Q: What chemical problem does this site pose?

A: A binder here has to satisfy two kinds of surface at once. Helices offer small greasy patches, while the loops beside them bring several acidic side chains, some aromatic rings and exposed backbone. A good partner needs nonpolar side chains of the right size and positive charge in the right places. The target is the transposase IS200-like domain-containing protein from Eubacteriales, and the binder is a nanobody. Every effect reported here rests on an interface score from a structure prediction model; the structures are modelled too, and nothing has been measured.

Target sequence: MPRKNRRESGTEVYHVIARGNNKEKIFEKNSDKIAFLNILKKRQADYLTEIYAYCVMSNHIHIMMKAKYDILPRFMQRINSTYAEYYNAKYDRTGHVFQGRYYSDCVESEEYYWCCLRYIHNNPVKINLAAHPFDYEFSSAAEYYAETAELIDEGSYNMLRTRFPNPEDFWGFHRLFEEKSFLDTVEDERLHNYERVRILVQKYMFEKQIEDIQIVLTVRKIRREFFVTCMQDTGLSERKIENILKTECKGVRPLHSIFVERT
Starting nanobody, the first reference: QVQLVESGGGLVQPGGSLRLSCAASGFIFRKAPFYWVRQAPGKGPEWLSHMLPGGGTTKYTDSVKGRFTISRDNAKNTLYLQMNSLKPDDTAVYYCVARETLYSLEEYWGQGTQVTVSS

Structure prediction before any mutation:
């Protein structure tokens, strides 16, 4: 069976996306995102790859990285399989966690590099998980801002300081409208709606001391109060919110924990 | 040995202000994400605010947004919560919580400091 060959980048820099099967959530808790980032950090050293940007969303990941053409597939297979073993063991599952092949695109200019970095960092903002990219702790935006040098390649900080000698310009750069087209497409809008509604219902359940999401769906006064708020915040229809709650928020718990149990 | 010690709690009248402090030791302060959490009698813990490394990234729960301000002083290894326009509903034990880095799973909690808002 012939496979579509990925284009080799002249700079060895790629924008990479890996997604869950059937666009399902593959990072259930914040601790799962941290587990993935630790796998990424360890395997970066093993394969001598350089990470320039990343973002871990509930059902997919973005990475901008430098790797030799023949190394990139092996690196991605290793991190995905290591994470799949972790996830399956934790949630008592078998089978694949990630959808088939990862997607990649070449990063072959400095202009595209910075626009791609901004795009990756703004994924949480697009779904209102954060007001600014620096507010999302599972992306490289927070690491760049703090200059902590945990996962991001040290040379990238030198590039940052050269391009943005004034740190306020880097902050403002993330607010600019994105005019370039990237790999991540229409499917991300649907996922973003799922995440927005889930966060809202978890906060509502916590504030109202509701432990069972069925109460939000079935008790008339509670349902009306939540749906009015959710429709105002998201712009989604009542029918669309109900479908998301029934399909994507099954068994959802209130937002109690500051880290380990947050989604 | 990680250690977080809260101070600055007490009794205050409605509309008043308090500043909580959290002195931290046993880890590299500037690399740590920090959180303020409160627990009112008979309720579960409520996440109030967090500050990611670098000091510029803050997030607040709706019930305190606009009234509370999280800040840090990296030179003094101290996290702060400035609480203004206090209400009786703000009565709780307030905890400072930290993770050592963005990649650490373990949460370290202080002993907490009591804040009581009443006339």
């Amino acid at each position: 069976m012939p496979r579509k060959n990925r284009r080799e980048s002249g700079t060895e820099v790629y924008h990479v996306i890996a997604r869950g099967n059937n666009k399902e959530k593959i990072f259930e808790k914040n601790s799962d995102k941290i587990a993935f980032l630790n796998i990424l950090k360890k395997r970066q050293a093993d394969y001598l790859t350089e990470i320039y940007a990343y973002c871990v969303m509930s059902n997919h990941i973005h990475i901008m990285m430098k790797a030799k053409y023949d190394i990139l597939p092996r690196f991605m297979q290793r991190i995905n399989s290591t994470y799949a073993e972790y996830y399956n063991a934790k949630y008592d599952r078998t089978g694949h966690v990630f959808q088939g092949r990862y997607y990649s695109d070449c990063v072959e200019s400095e202009e595209y590099y910075w626009c791609c970095l901004r795009y990756i960092h703004n994924n949480p903002v697009k779904i209102n998980l954060a007001a600014h990219p620096f507010d999302y702790e599972f992306s490289s935006a927070a690491e760049y801002y703090a200059e902590t040098a945990e996962l991001i390649d040290e040379g990238s900080y030198n590039m940052l300081r050269t391009r943005f000698p004034n740190p306020e310009d880097f902050w403002g750069f993330h607010r600019l409208f994105e005019e370039k087209s990237f790999l991540d497409t229409v499917e991300d809008e649907r996922l973003h709606n799922y995440e927005r509604v889930r966060i809202l219902v978890q906060k509502y359940m916590f504030e109202k001391q509701i432990e069972d999401i069925q109460i939000v769906l079935t008790v008339r006064k509670i349902r009306r109060e939540f749906f009015v708020t959710c429709m105002q915040d998201t712009g989604l229809s009542e029918r669309k919110i109900e479908n998301i709650l029934k399909t994507e928020c099954k068994g959802v718990r209130p937002l109690h924990s500051i880290f380990v149990e947050r989604t | 040995q990680v250690q977080l010690v809260e101070s600055g709690g007490g009794l205050v009248q409605p509309g008043g202000s308090l500043r909580l402090s959290c002195a931290a030791s046993g880890f590299i302060f500037r690399k740590a994400p920090f959180y303020w959490v409160r627990q009112a009698p008979g309720k579960g813990p409520e996440w109030l605010s967090h500050m990611l490394p670098g000091g510029g990234t803050t997030k607040y729960t709706d019930s305190v947004k606009g009234r509370f301000t999280i800040s840090r002083d990296n030179a003094k290894n101290t996290l702060y919560l400035q609480m203004n326009s206090l209400k009786p509903d703000d009565t709780a034990v307030y905890y400072c919580v930290a993770r050592e880095t963005l990649y650490s799973l373990e949460e370290y909690w202080g002993q907490g400091t009591q804040v009581t808002v009443s006339s």

Residues are numbered sequentially along each chain, not by an antibody scheme. On the target, Ile34, Leu37 and Lys41 lie in a helix, Asp135 and Ala142 in others, and Glu137 and Glu150 in loops. Each trial below edits the current reference, which changes only when an edited design replaces it.

Q: Trial 1 makes three edits together: R30I in CDR1, and G54M and G56L in CDR2. What do three larger or greasier nonpolar side chains do?

A: The trio is inferior by the score, so the start remains the reference. Before the edits, binder Arg30 lightly touches the target's Ala146, Glu147 and Thr148, and the two glycines graze Tyr145. Afterwards the model settles on no reliable placement. Losing a positive charge near Glu147 may hurt, but the trial cannot separate the three edits.

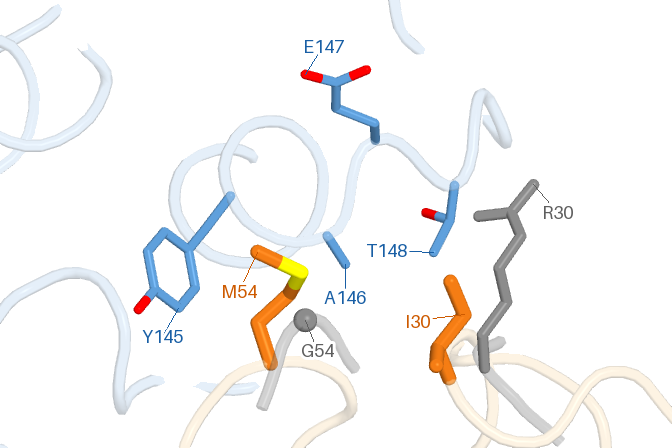
Close-up of R30I and G54M, with the old side chains gray, the new ones orange and target residues Tyr145, Ala146, Glu147 and Thr148 blue. In every panel, a dashed line is a polar contact in that particular model; the description keeps to bonds found in a majority of the models.

Q: Trial 2 is Y35R, in CDR1. Can a positive charge replace an aromatic ring with a hydroxyl?

A: This edit is inferior by the score, and the reference stands. Binder Tyr35 hydrogen-bonds to the target's Glu137. Arginine might seem a natural partner for that acid, yet the variant has no dependable modelled pose, so the contacts leave the result unexplained.

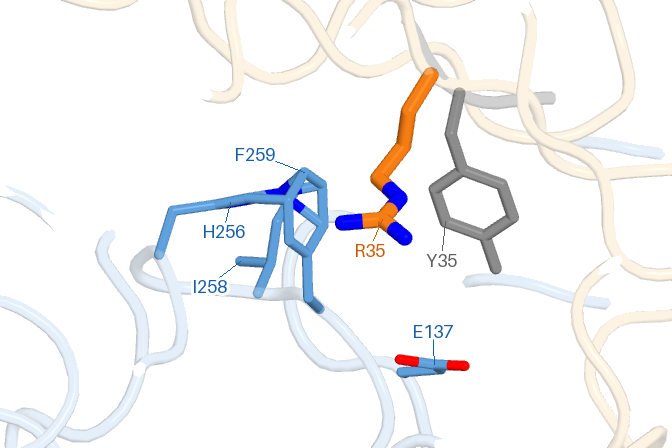
Close-up of Y35R beside target residues Glu137, Ile258 and Phe259.

Q: Trial 3 is R99Q, in CDR3. Is a polar but neutral side chain enough here?

A: By the score, the glutamine variant is inferior, and the reference is kept. Arg99 forms a salt bridge with the target's Glu137. Glutamine carries no charge and cannot form one, which probably contributes to the loss, though its own placement is uncertain.

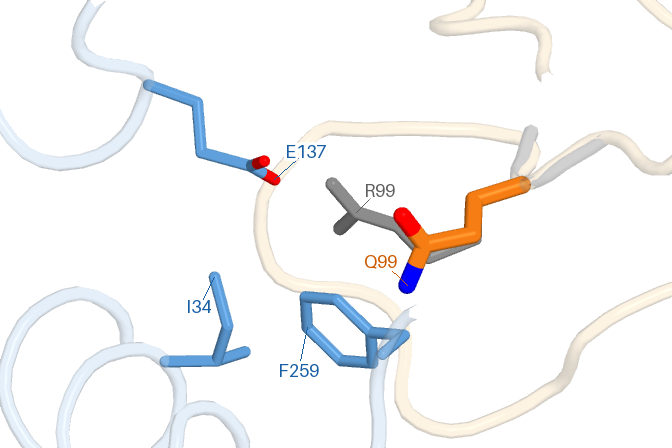
Close-up of R99Q, the variant laid onto the earlier design's pose, with target residues Ile34, Glu137 and Phe259.

Q: Trial 4 is L102R, also in CDR3. What happens when a nonpolar side chain becomes a long, charged one?

A: The two designs are level by the score, so the reference does not change. Leu102 only brushes the target's Ile34, Glu137, Ala142 and Glu143. Arg102 hydrogen-bonds to the backbone of Glu137 and rests against Ala142 and Glu143, while binder Arg30 gains a hydrogen bond to the backbone of Ala146. Tyr35, however, loses its hydrogen bond to Glu137, and these gains and losses may roughly cancel.

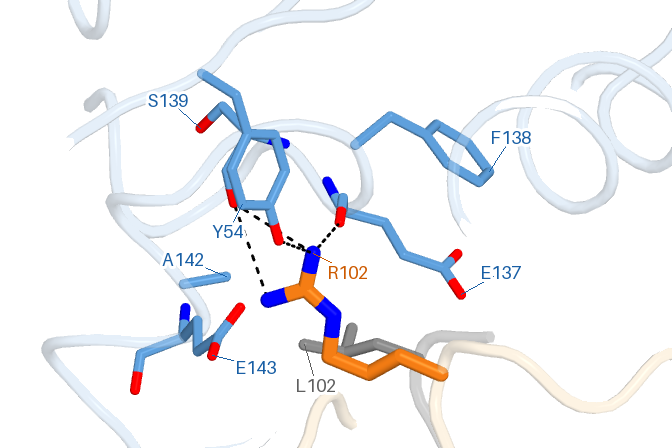
Close-up of L102R near target residues Glu137, Ala142 and Glu143.

Q: Trial 5 returns to Arg99 with R99Y. Does an aromatic ring serve where arginine sat?

A: It is inferior by the score, and the reference holds. The salt bridge to the target's Glu137 is again impossible, since tyrosine is normally neutral. As with glutamine, the missing charge is a likely factor, but the model gives no trustworthy pose to confirm it.

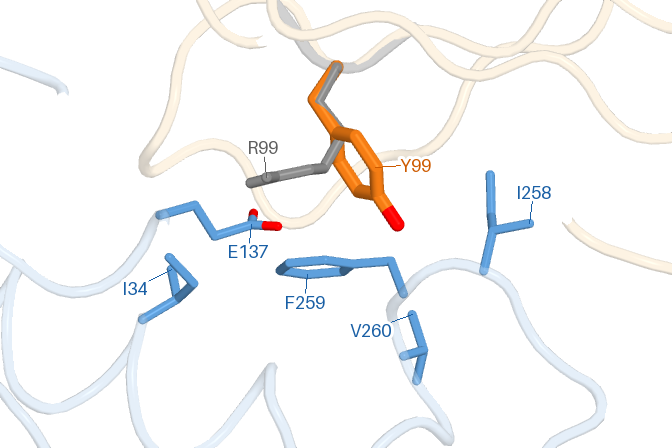
Close-up of R99Y, the variant laid onto the earlier design's pose, with target residues Ile34, Glu137, Ile258 and Phe259.

Q: Trial 6 combines H50L and L52W in CDR2 with Y103F in CDR3. What does this more hydrophobic set do?

A: The combination is inferior by the score; the reference stays put. His50 lightly touches the target's Asp135 and Arg262, and Leu52 packs against Asp135 and Glu137. Tyr103 packs on Leu37, Glu150 and Leu151, hydrogen-bonds to Tyr54 and Glu143, and makes a backbone hydrogen bond to Asn38. Phenylalanine lacks the hydroxyl for the side-chain bonds, but with three edits and an unsettled pose, no single cause can be named.

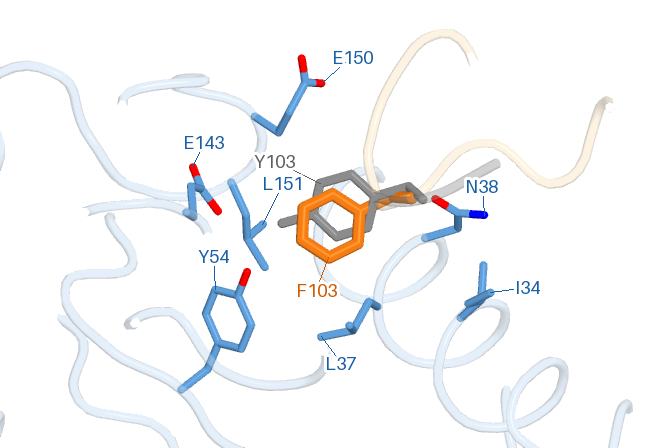
Close-up of Y103F near target residues Leu37, Asn38, Tyr54, Glu143 and Glu150.

Q: Trial 7 joins G54S in CDR2 to L102I and Y103A in CDR3. How does the design cope with a much smaller residue 103?

A: Again the score puts the edited design as inferior, and the reference remains. Alanine is too small to reproduce Tyr103's packing on the target's Leu37, Glu150 and Leu151, and it has no hydroxyl for Tyr54 or Glu143. That may matter, but the other two edits came along and the new interface is not confidently modelled.

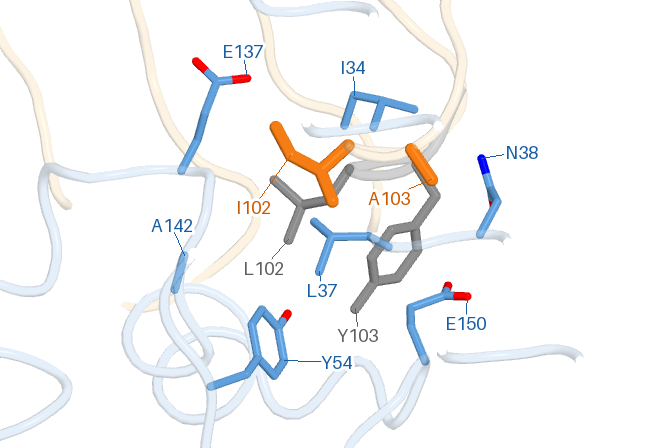
Close-up of L102I and Y103A, the variant laid onto the earlier design's pose, with target residues Leu37, Asn38, Tyr54, Ala142 and Glu150.

Q: Trial 8 is L52R, in CDR2. Does a positive charge help beside two acids?

A: No gain appears: the variant is inferior by the score, and the reference is unchanged. Leu52 packs against the target's Asp135 and Glu137, so opposite charge looks attractive on paper. The prediction finds no firm placement for Arg52, and the contacts do not say why.

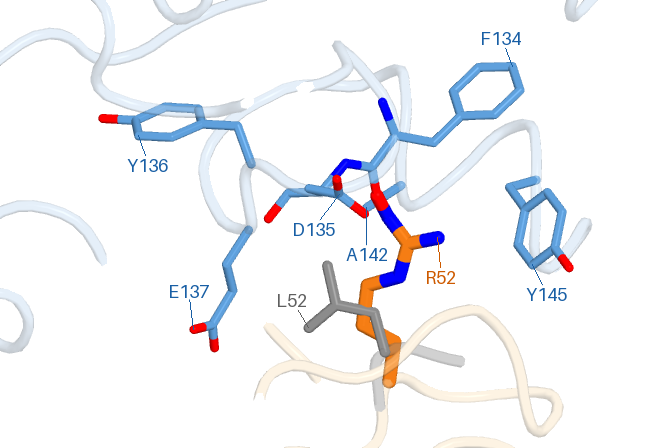
Close-up of L52R near target residues Phe134, Asp135 and Glu137.

Q: Trial 9 is V97I, at the start of CDR3. What does one extra carbon do?

A: Nothing that separates the designs: they are level by the score, and the reference stays. Neither Val97 nor Ile97 holds a steady contact with the target. Binder Tyr103 gains packing on the target's Lys41, without a visible benefit.

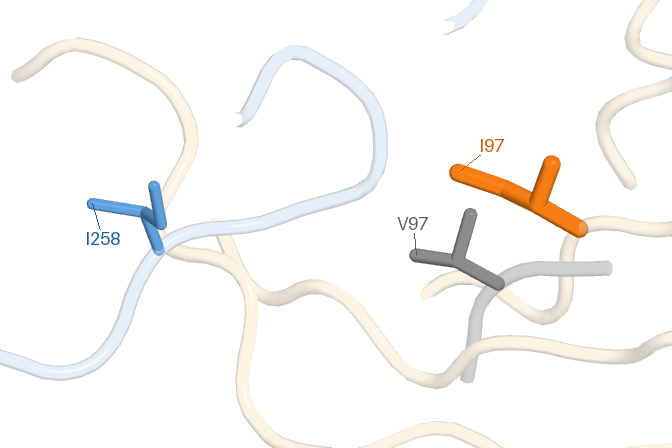
Close-up of V97I, with target residue Ile258.

Q: Trial 10 is Y103L, in CDR3. What if the ring and hydroxyl give way to a plain branched nonpolar side chain?

A: The leucine variant is far superior by the score and becomes the new reference. Tyrosine's hydrogen bonds to the target's Tyr54 and Glu143 disappear, as does binder Lys31's salt bridge with Glu150. Leu103 keeps the backbone hydrogen bond to Asn38 and packs on Lys41 and Glu150. Elsewhere, Arg30 hydrogen-bonds to the backbone of Ala146, Trp47 packs on Phe259 and Lys59 on Ile258. One inference is that leucine fits better because its side chain needs no polar partner.

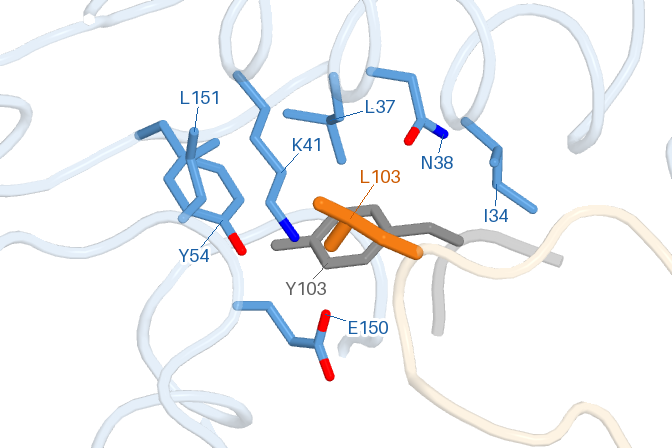
Close-up of Y103L near target residues Leu37, Asn38, Lys41, Tyr54 and Glu150.

Q: Trial 11 puts R30M in CDR1 together with P53R and G55A in CDR2. Can a charge at 53 stand in for one at 30?

A: This set is far inferior by the score, and the Leu103 design remains the reference. Arg30's hydrogen bond to the backbone of the target's Ala146 is lost, and Met30 finds no steady contact. Arg53 packs on Ala146, Ala55 touches nothing reliably, and Leu103 gains packing on Leu37. Methionine's lack of charge and polarity may be costly, but the edits are not tested apart.

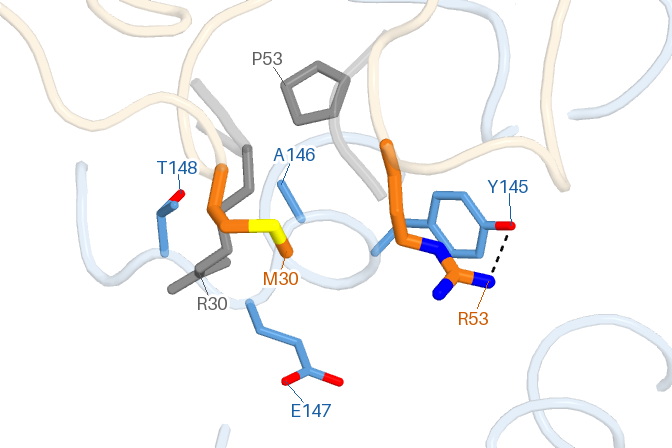
Close-up of R30M and P53R near target residues Tyr145, Ala146, Glu147 and Thr148.

Q: Trial 12 is T101G, in CDR3. What follows from removing a side chain altogether?

A: The glycine design is superior by the score and becomes the reference. Thr101 packs on the target's Glu150, whereas Gly101 merely grazes it. Thr57 gains a hydrogen bond to the backbone of Phe134, and Leu103 now packs on Leu37. Against that, Tyr35 loses its bond to Glu137, and Trp47 its packing on Phe259 and Arg262. Less bulk at 101 may let neighbouring Leu103 fit better.

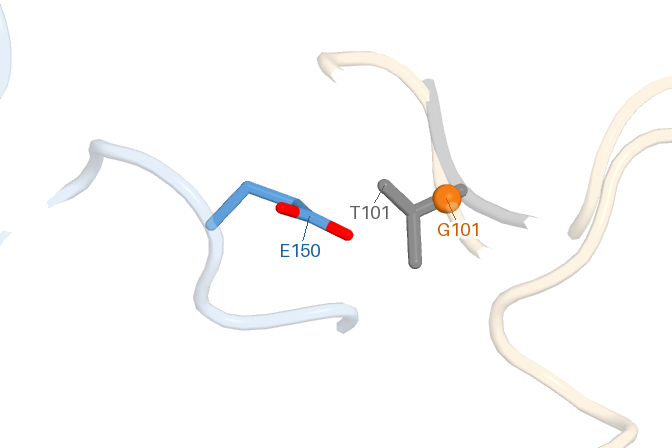
Close-up of T101G beside target residue Glu150.

Q: Trial 13 is I28T, in CDR1. Does swapping a nonpolar side chain for a polar one register here?

A: It does not; the pair are level by the score, and the reference is retained. Neither Ile28 nor Thr28 has a steady contact with the target, which fits the absence of any clear effect.

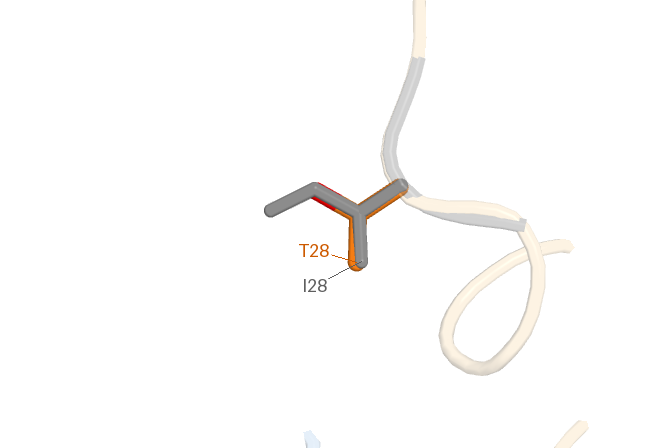
Close-up of I28T, the old binder laid onto the new pose, with no target residue close enough to be drawn.

Q: Trial 14 combines P33V in CDR1 with H50R and G56Y in CDR2. What do a new charge and a new aromatic ring bring?

A: Together they are superior by the score, and all three edits pass into the reference. Val33 just grazes the target's Glu137. Arg50 hydrogen-bonds to the backbone of Asp135 and packs on Phe259, where His50 had only brushed Glu137. Tyr56 packs on Tyr145 and Trp171 and hydrogen-bonds to Trp171, and Trp47 regains Phe259 and Arg262. A positive charge near acids and a ring among rings make chemical sense, but the gain belongs to the set.

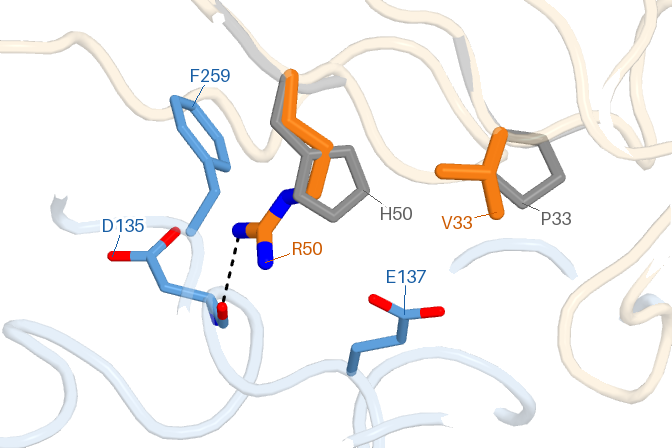
Close-up of P33V and H50R, the old binder laid onto the new pose, with target residues Asp135, Glu137 and Phe259.

Q: Trial 15 is L103V, in CDR3. Is a slightly shorter nonpolar side chain equivalent?

A: Far from it: valine is far inferior by the score, and Leu103 stays in the reference. Val103 still packs on the target's Leu37 and Glu150, adds Leu151, and makes backbone hydrogen bonds to Asn38 and Glu150. Arg50 trades its bond to the Asp135 backbone for a salt bridge with Glu137. What disappears is packing on Asn38 and Lys41, perhaps because valine is too short.

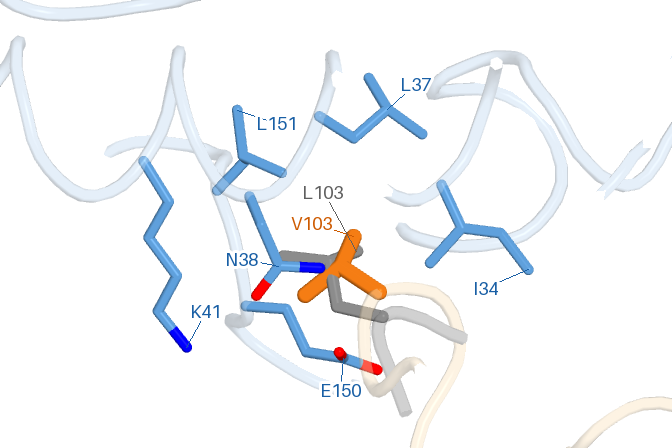
Close-up of L103V near target residues Leu37, Asn38, Lys41, Glu150 and Leu151.

Q: Trial 16 is L52Y, in CDR2. Does a larger side chain that can also hydrogen-bond improve on leucine?

A: The tyrosine variant is far inferior by the score, so the reference keeps Leu52. Locally it looks richer, packing on the target's Asp135 as well as Glu137 and hydrogen-bonding to the Glu137 backbone. But Leu103 loses its packing on Asn38 and Lys41, so the added bulk may disturb the fit elsewhere.

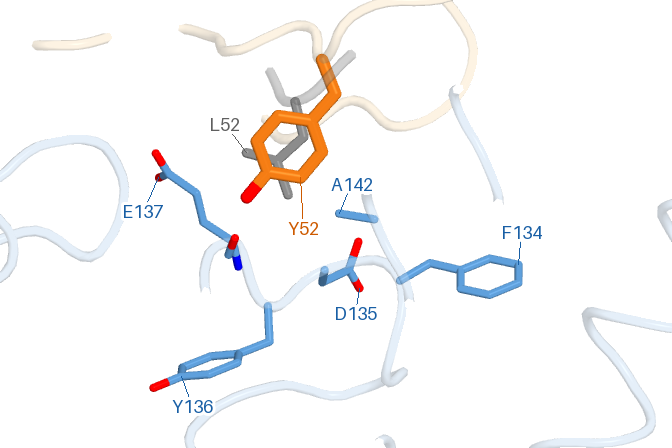
Close-up of L52Y near target residues Phe134, Asp135 and Glu137.

Q: Trial 17 is L102F, in CDR3. Does a broad aromatic ring do better than leucine?

A: It is inferior by the score, and the reference survives. Leu102 packs on the target's Ala142 and Glu143; Phe102 covers those plus Glu137, Thr148 and Glu150, and Tyr35 gains packing on Arg262. The contacts alone do not explain the loss.

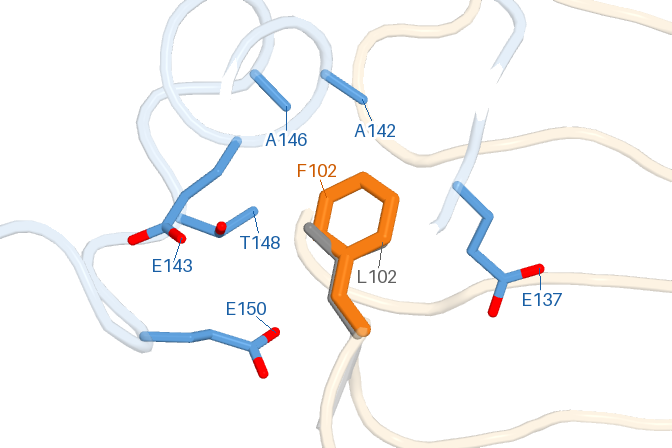
Close-up of L102F near target residues Glu137, Ala142, Glu143, Thr148 and Glu150.

Q: Which design stands at the end?

A: The best is the reference from trial 14, the start plus Y103L, T101G, P33V, H50R and G56Y. It is far superior to the start by the score, with a confidently modelled interface.

Final nanobody: QVQLVESGGGLVQPGGSLRLSCAASGFIFRKAVFYWVRQAPGKGPEWLSRMLPGGYTTKYTDSVKGRFTISRDNAKNTLYLQMNSLKPDDTAVYYCVAREGLLSLEEYWGQGTQVTVSS

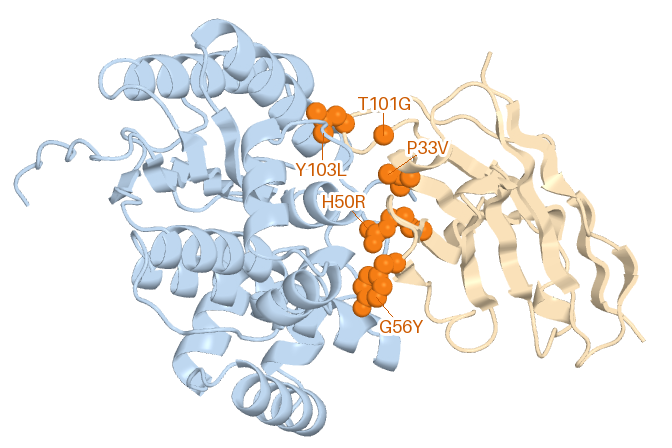
The whole final complex, with the target pale blue, the binder pale orange and the side chains that differ from the start shown as orange spheres.

Q: What does this target want from a binder?

A: The predictions favor leucine at 103, set against the target's Leu37, Asn38, Lys41 and Glu150; tyrosine and valine are each inferior there, while phenylalanine and alanine fail only in company. They favor arginine at 99, facing Glu137, since both neutral replacements lose. Leucine suits 52 better than arginine or tyrosine, even with acids nearby. Glycine is preferred to threonine at 101. At 102 leucine is a sound choice: arginine merely matches it in the starting design, and phenylalanine does worse later.

Arg50 and Tyr56 look useful near Asp135 and Trp171, but they were tested only together with Val33. Arg30 seems worth keeping, though both sets that removed it changed other residues too. Tyr35 is preferred to arginine, for reasons the contacts leave open. Positions 28 and 97 appear tolerant of the single edits tried. What to avoid, then, is neutralizing Arg99, trimming Leu103, or adding bulk or charge at 52 merely because it promises more contacts.